Fitting a minibinder to a helical patch on an aldo/keto reductase

The binder covered a mostly helical surface on an aldo/keto reductase from Nostocaceae. Leucine, isoleucine and alanine made parts of this patch greasy, while serine, threonine, asparagine and glutamine offered hydrogen bonds around them. All structures and changes in binding described here came from prediction, not experiment.

Target sequence: MSKPLGYFTSTMPGDGSYLDELQQQYGSTFEQLNKVEKLLLLQNIAQTLLGAEINVIGSTVSAEAISTVSPIIQGLYKRVTLTDLLGLAEALVNQLKYQQ

Starting minibinder, 93 residues: SNPVLDRILDKLGTLEDLYWYMKNYANAGEALYNYKMMMAETEETKARINELYSLMQEAVDDFLRAKKEGDKEAMKEYIRQYDSLFAQLVKVN

In silico complex, binder last:
């Protein structure tokens, strides 16, 4: 069940923020964006967050993280359904919200 | 040299292992590049970022050529080159 953006962000309806403008244009649950459009947004948000984190943690920690995830990524590509990948993405986002 | 990277590379025994490592590192490098370009405030800083990223892309191209020849030691050396340039990009203000 989809919830409006204000449930997940500091956005208040009518506050004039960019997310408020997007809710006005595409609906409070972004229901007017199709699946491809939502996936493109998700991909670009993830890339932005990754770049920001790499900038903080530096190359050594990043190189180790890549070593850890490379075999996992190969397994996910080959052995996990698209539906379960979406569920995993949801779980990862929930975890990241509480990490320092 | 980076001793953490050397230990990682010693564990990557096949051409496929080395390929996936470089691919995933390059994906991280693209994310860092885009973030640095977004945050850059001067044309001098943007030029530095683009110079470093161009050299990183050349290392990936050289890696792929070494892979085509089956030269694992060359592949590892190009990953080390990529890692060194990546570290320099992290430090750009």
């Amino acid at each position: 069940m989809s919830k409006p953006l204000g449930y997940f962000t500091s956005t208040m309806p009518g506050d004039g923020s960019y997310l408020d403008e997007l809710q006005q244009q595409y609906g409070s649950t972004f229901e007017q964006l199709n699946k491809v459009e939502k996936l493109l947004l998700l991909q670009n948000i993830a890339q932005t967050l990754l770049g920001a984190e790499i900038n903080v943690i530096g190359s050594t920690v990043s190189a180790e993280a890549i070593s850890t995830v490379s075999p996992i990524i190969q397994g996910l590509y080959k052995r996990v359904t698209l539906t379960d990948l979406l569920g995993l993405a949801e779980a990862l986002v929930n975890q990241l919200k509480y990490q320092q | 040299s980076n001793p953490v990277l050397d230990r990682i590379l010693d564990k990557l025994g096949t051409l496929e292992d080395l390929y996936w490592y470089m691919k995933n590192y390059a994906n991280a490098g693209e994310a860092l590049y885009n973030y640095k370009m977004m945050m850059a405030e001067t044309e001098e800083t943007k030029a530095r970022i683009n110079e470093l990223y161009s050299l990183m892309q050349e290392a990936v191209d050289d890696f792929l050529r070494a892979k085509k020849e089956g030269d694992k030691e060359a592949m590892k050396e190009y990953i080390r080159q990529y890692d060194s340039l990546f570290a320099q990009l992290v430090k750009v203000n």

The binder's second helix supplied most of the interface, reaching from Gln74 to Gln47 on the target. Its first helix rested on target Thr60, Ala63, Glu64 and Ser67, and its fourth lay over the region around target Gly58. Each mutant was made from the current lead, the best design up to that point, and compared with it.

The first mutant was Ala28Arg + Asn34Met + Tyr35Phe + Ala87Pro. In the binder, Asn34 had hydrogen bonded to target Gln47, and Tyr35 had covered target Gly51, Ala52 and Asn55, while both alanines made only glancing contact. Predicted affinity decreased sharply, and no reliable binding arrangement emerged. Proline may have disrupted the fourth helix, or arginine may have crowded the interface, but the substitutions could not be judged separately.

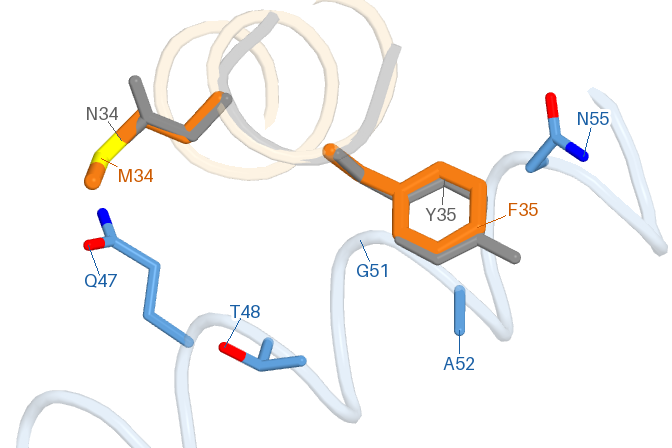
Tyr35Phe and Asn34Met are shown with old side chains in gray, new ones in orange, and target Gln47, Gly51, Ala52 and Asn55 in blue. Dashes in these pictures mark polar contacts in a single prediction; the description keeps to bonds found in a majority of the models.

Glu16Asp shortened an acidic side chain on the binder's second helix that had brushed target Gln74 and Lys78. The mutant was about level by the score and was not kept. Aspartate retained only the faint contact with Gln74, suggesting that little depended on this position's reach.

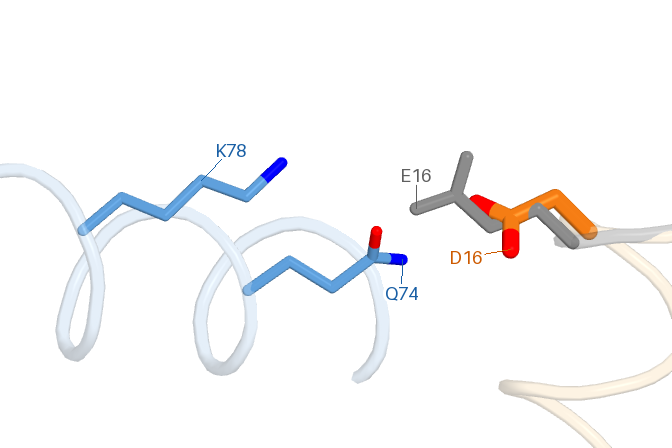
Glu16Asp is shown beside target Gln74 and Lys78.

Leu32Val + Lys36Arg + Asp83Ser + Phe86Met altered the second and fourth helices. Leu32 had rested on target Ile54 and Asn55, Lys36 had hydrogen bonded to that asparagine, Asp83 had grazed target Ser59 and Ala63, and Phe86 had covered target Ile54, Ser59 and Ser62. This combination underperformed in silico. Arginine preserved the hydrogen bond, but valine held only Ile54 and methionine only Ser59. Thinner hydrophobic packing probably outweighed the contacts gained elsewhere.

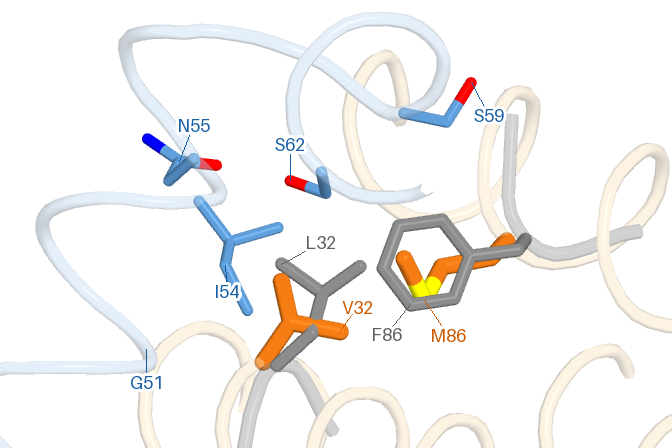
Phe86Met and Leu32Val appear with target Ile54, Asn55, Ser59 and Ser62.

Tyr21His + Glu30Lys + Ala31Val + Tyr35Phe fell entirely within the second helix. Tyr21 had hydrogen bonded to the backbone of target Ala63 and leaned on Ile66 and Ser67. Glu30 had skimmed target Gln47, Ala31 had met target Leu50, and Tyr35 had covered the patch around target Ala52. The mutant was far inferior by the score and could not be placed on the target with confidence, leaving no contacts to explain why. It shared Tyr35Phe with the first mutant, but that substitution was never tested alone.

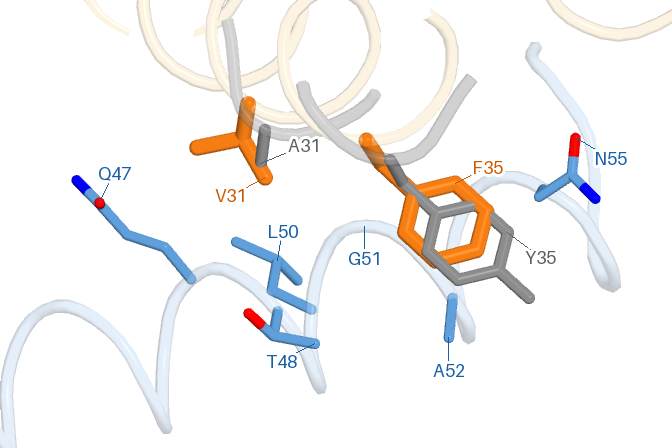
Tyr35Phe and Ala31Val are drawn with target Leu50, Gly51, Ala52 and Asn55.

Tyr21Phe removed the hydroxyl from the binder tyrosine that had bonded to the backbone of target Ala63 and lain against Ile66 and Ser67. Predicted affinity increased, and this mutant became the current lead. The hydrogen bond disappeared, but the ring kept its packing. Nearby, binder Asn24 gained contact with target Ile66, while binder Tyr25 bonded to the backbone of target Ser59 and met Ser62, which binder Phe86 released. Losing the hydroxyl may have let the helix settle more favorably.

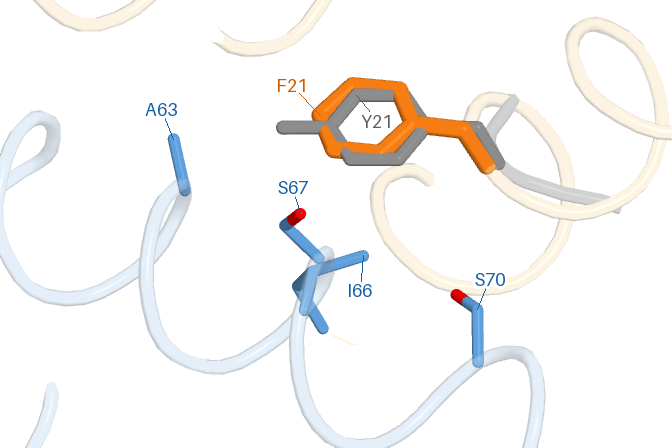
Tyr21Phe is shown among target Ala63, Ile66, Ser67 and Ser70.

Next door, Trp20Phe put a smaller aromatic ring where the binder had touched target Gln74. Predicted affinity was essentially unchanged, so the current lead kept its tryptophan. Phenylalanine reached target Ser70 and Ile73 as well as Gln74, but the wider contact brought no clear benefit.

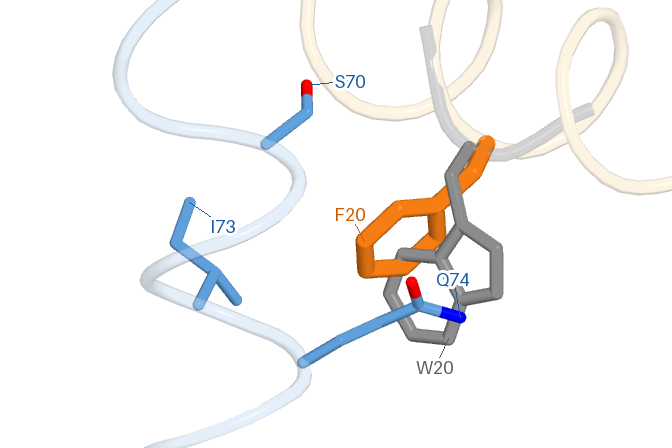
Trp20Phe appears beside target Ser70, Ile73 and Gln74.

Phe21Ala cut the binder's ring over target Ile66 and Ser67 down to a methyl group. The result was expected to be a much weaker binder. Alanine merely grazed target Ser70, and the damage spread: binder Ile8 lost target Glu64, binder Asn24 lost target Ile66, and binder Tyr25 lost its hydrogen bond. The ring apparently helped seat its neighbors too.

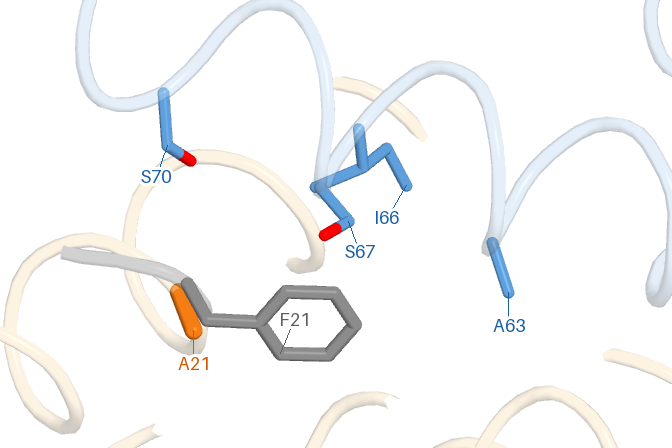
Phe21Ala is drawn with target Ala63, Ile66, Ser67 and Ser70.

Phe21Leu offered the same target residues, Ile66 and Ser67, a branched hydrophobic side chain in place of the ring. It underperformed badly in silico. Leucine made only faint contact, and binder Ile8 came away from target Ala63 and Glu64. A new salt bridge from binder Glu16 to target Lys78 did not compensate. Hydrophobicity alone seemed insufficient without the ring's size and flat shape.

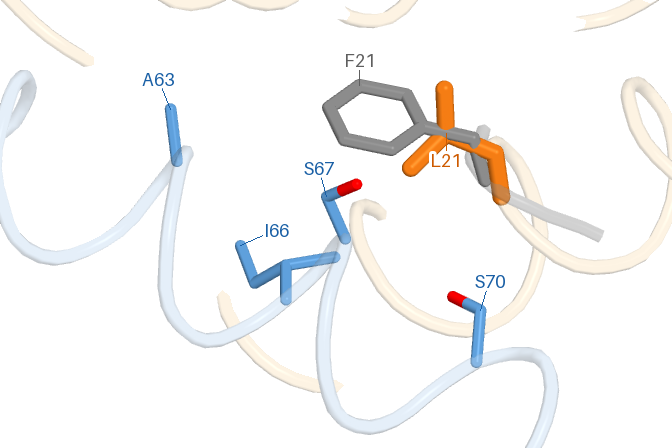
Phe21Leu is shown near target Ala63, Ile66, Ser67 and Ser70.

With Phe21Gln, a flexible polar side chain replaced the ring against target Ile66 and Ser67. This mutant was inferior by the score. Glutamine only skimmed the site, and the neighboring contacts lost with alanine were lost again, although the salt bridge to target Lys78 appeared. Missing ring packing was the likely cost, but the contacts did not clearly explain why glutamine fared better than leucine.

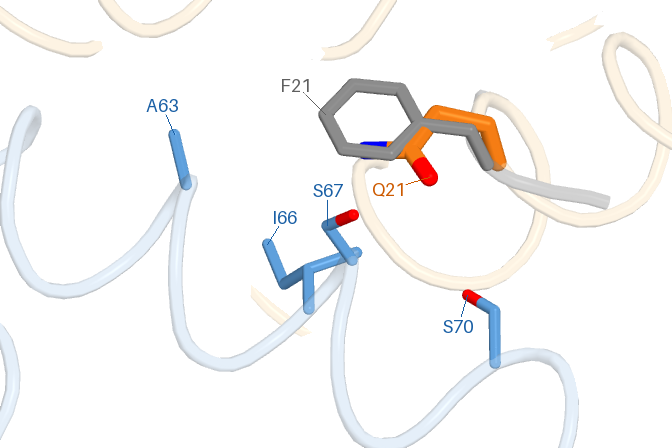
Phe21Gln appears among target Ala63, Ile66, Ser67 and Ser70.

Glu73Lys reversed a charge on the binder's fourth helix, at a position with no lasting target contact. The mutant performed about the same in silico and was set aside. Lysine also stayed clear of the target, which probably explained the indifference.

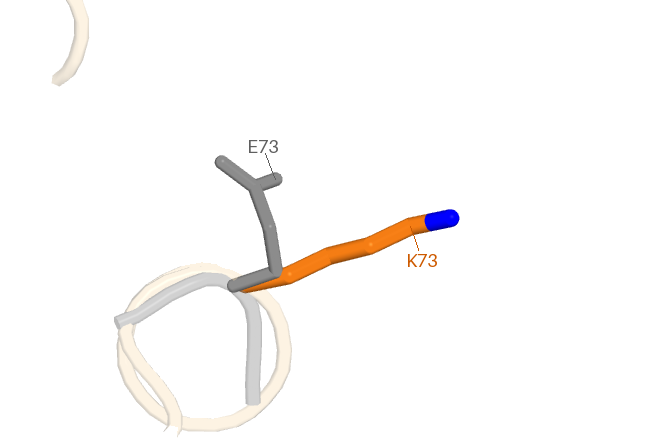
Glu73Lys is shown with no target residue close enough to draw.

Ala28Glu placed a longer, charged side chain on the second helix, where alanine had lightly touched target Leu50, Ile54 and Ile66. Predicted affinity decreased. Glutamate pressed against target Ile54, Ser62 and Ile66, but binder Ile8 and Phe21 both lost target Ser67, and binder Tyr25 lost its hydrogen bond. The extra bulk may have wedged the surfaces apart, and a charge is costly to bury among hydrophobic groups.

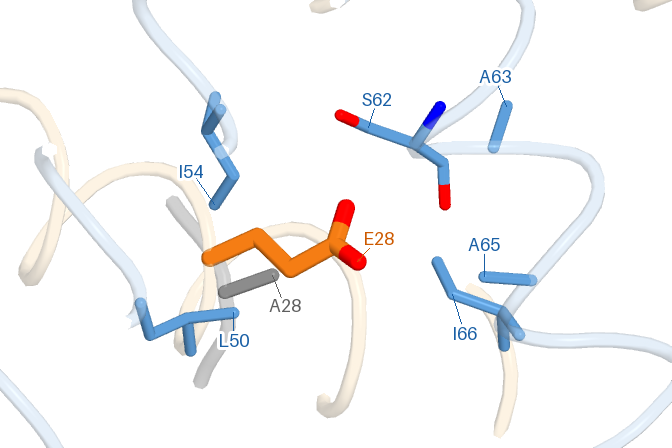
Ala28Glu is drawn with target Leu50, Ile54, Ser62 and Ile66.

Ala28Gln + Thr42Ser + Asn50Glu + Arg80Lys changed the same lightly touching alanine, along with binder residues that had no steady hold on the target. This too was expected to be a weaker binder. Glutamine packed as glutamate had and bonded to the backbone of target Ser62. However, the same Ser67 contacts vanished, as did the bond from binder Asn24 to target Ser70. The parallel suggested that size mattered at position 28 even without charge, though the accompanying substitutions may have contributed.

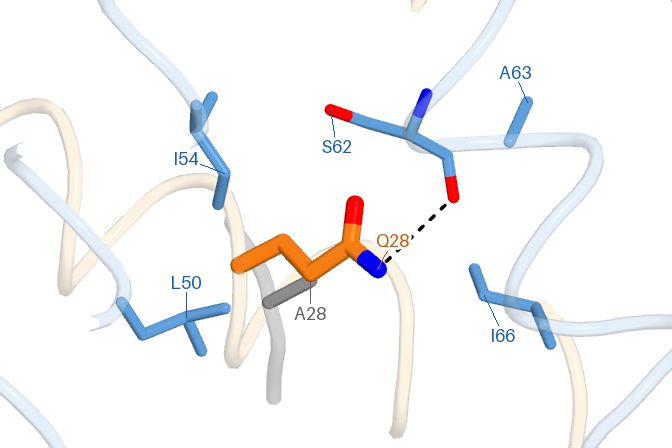
Ala28Gln is shown beside target Leu50, Ile54, Ser62 and Ile66.

Phe21Thr exchanged the binder's ring on target Ile66 and Ser67 for a small, branched, polar side chain. It underperformed the current lead in silico. Threonine only brushed target Ile66 and Ser70, and despite gains elsewhere, binder Ile8 lost target Ala63 and Glu64. This again fitted a preference for an aromatic ring.

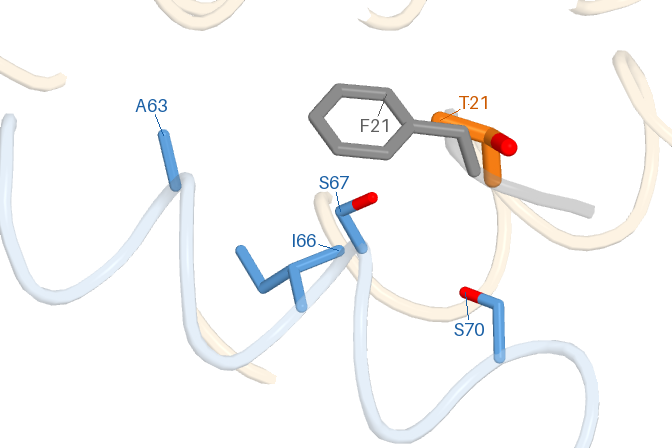
Phe21Thr appears with target Ala63, Ile66, Ser67 and Ser70.

Asn24Asp turned an amide into a similarly sized carboxylate, at a binder position that had touched target Ile66 and hydrogen bonded to Ser70. The mutant was superior by the score and became the current lead, carrying Tyr21Phe with it. Aspartate kept those interactions and also packed against Ser70. A charged oxygen can accept a stronger hydrogen bond from a serine hydroxyl, which may have accounted for the gain.

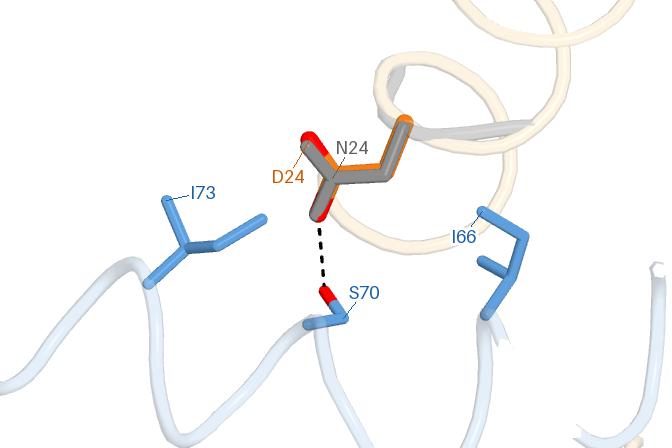
Asn24Asp is drawn beside target Ile66, Ser70 and Ile73.

Asn2Gln + Asp10Glu + Trp20Phe + Val60Tyr came next. In the current lead, Asn2 had hydrogen bonded to target Thr60 and Trp20 had rested on target Gln74, while Asp10 and Val60 had no persistent target contact. The combination outperformed in silico and was carried forward whole. Glutamine kept the Thr60 bond, and binder Phe20 retained Gln74 while its backbone bonded to target Ser70. That bond may have helped, but Trp20Phe alone had been neutral in an earlier lead, so no single substitution could be credited.

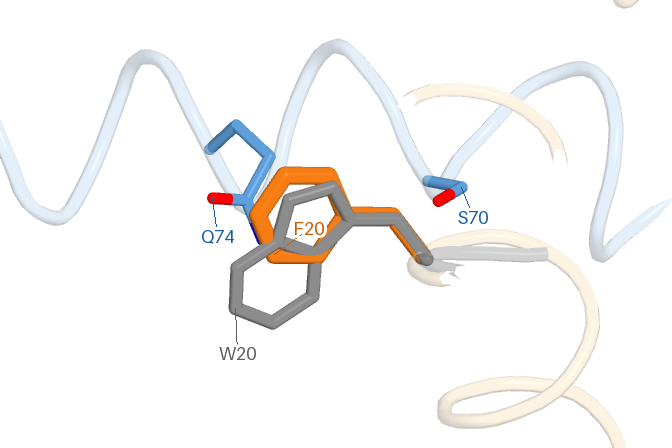
Trp20Phe is shown with target Ser70 and Gln74.

Gln2Asn + Phe20Ile + Asp24Asn + Met39Gln changed the binder's link to target Thr60, its ring on target Gln74, its aspartate on target Ile66 and Ser70, and a methionine without steady target contact. Predicted affinity decreased. Binder Asn2 only grazed Thr60, Ile20 kept Gln74 but lacked the backbone bond to Ser70, and Asn24 bonded to Ser70 without packing against it. A looser grip around that serine was plausible, though the effects were not separated.

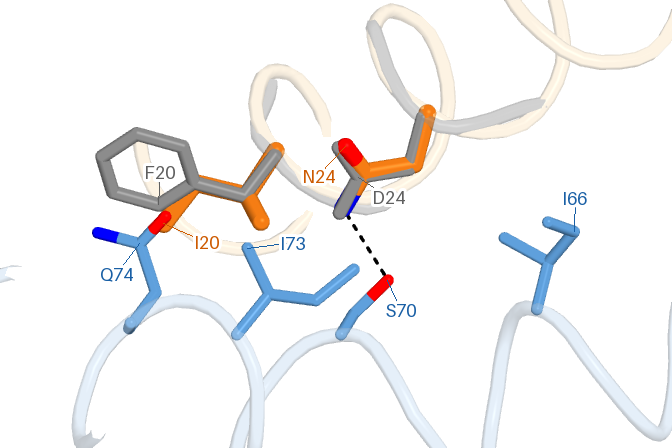
Asp24Asn and Phe20Ile appear with target Ile66, Ser70, Ile73 and Gln74.

The best design overall carried Asn2Gln + Asp10Glu + Trp20Phe + Tyr21Phe + Asn24Asp + Val60Tyr. It was far superior to the start by the score, and its interface was modelled with confidence.

Final sequence: SQPVLDRILEKLGTLEDLYFFMKDYANAGEALYNYKMMMAETEETKARINELYSLMQEAYDDFLRAKKEGDKEAMKEYIRQYDSLFAQLVKVN

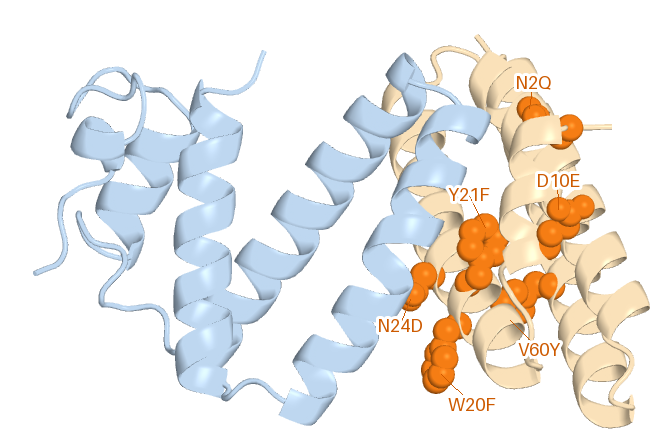
The final complex is shown with the target in pale blue, the binder in pale orange, and side chains that differ from the start as orange spheres.

The predictions favored a binder whose second helix sat closely over target Ile66, Ser67 and Ser70. The clearest preferences were phenylalanine at binder position 21 and aspartate at 24, each supported by a single substitution. Position 20 accepted either aromatic ring tried, and position 28 did best as a small alanine.

Around this center, the best design retained hydrophobic packing from binder Val4, Ile8, Ala31, Leu32, Phe86 and Val90, tyrosines at 25 and 35, and hydrogen bonds from Gln2, Asn34 and Lys36, although none of these was tested individually. The predictions argued against removing the ring at 21 or adding long side chains at 28 and, less certainly, against trimming the packing on target Ile54 or putting proline in a helix. They favored side chains that fitted the target without displacing their neighbors' contacts.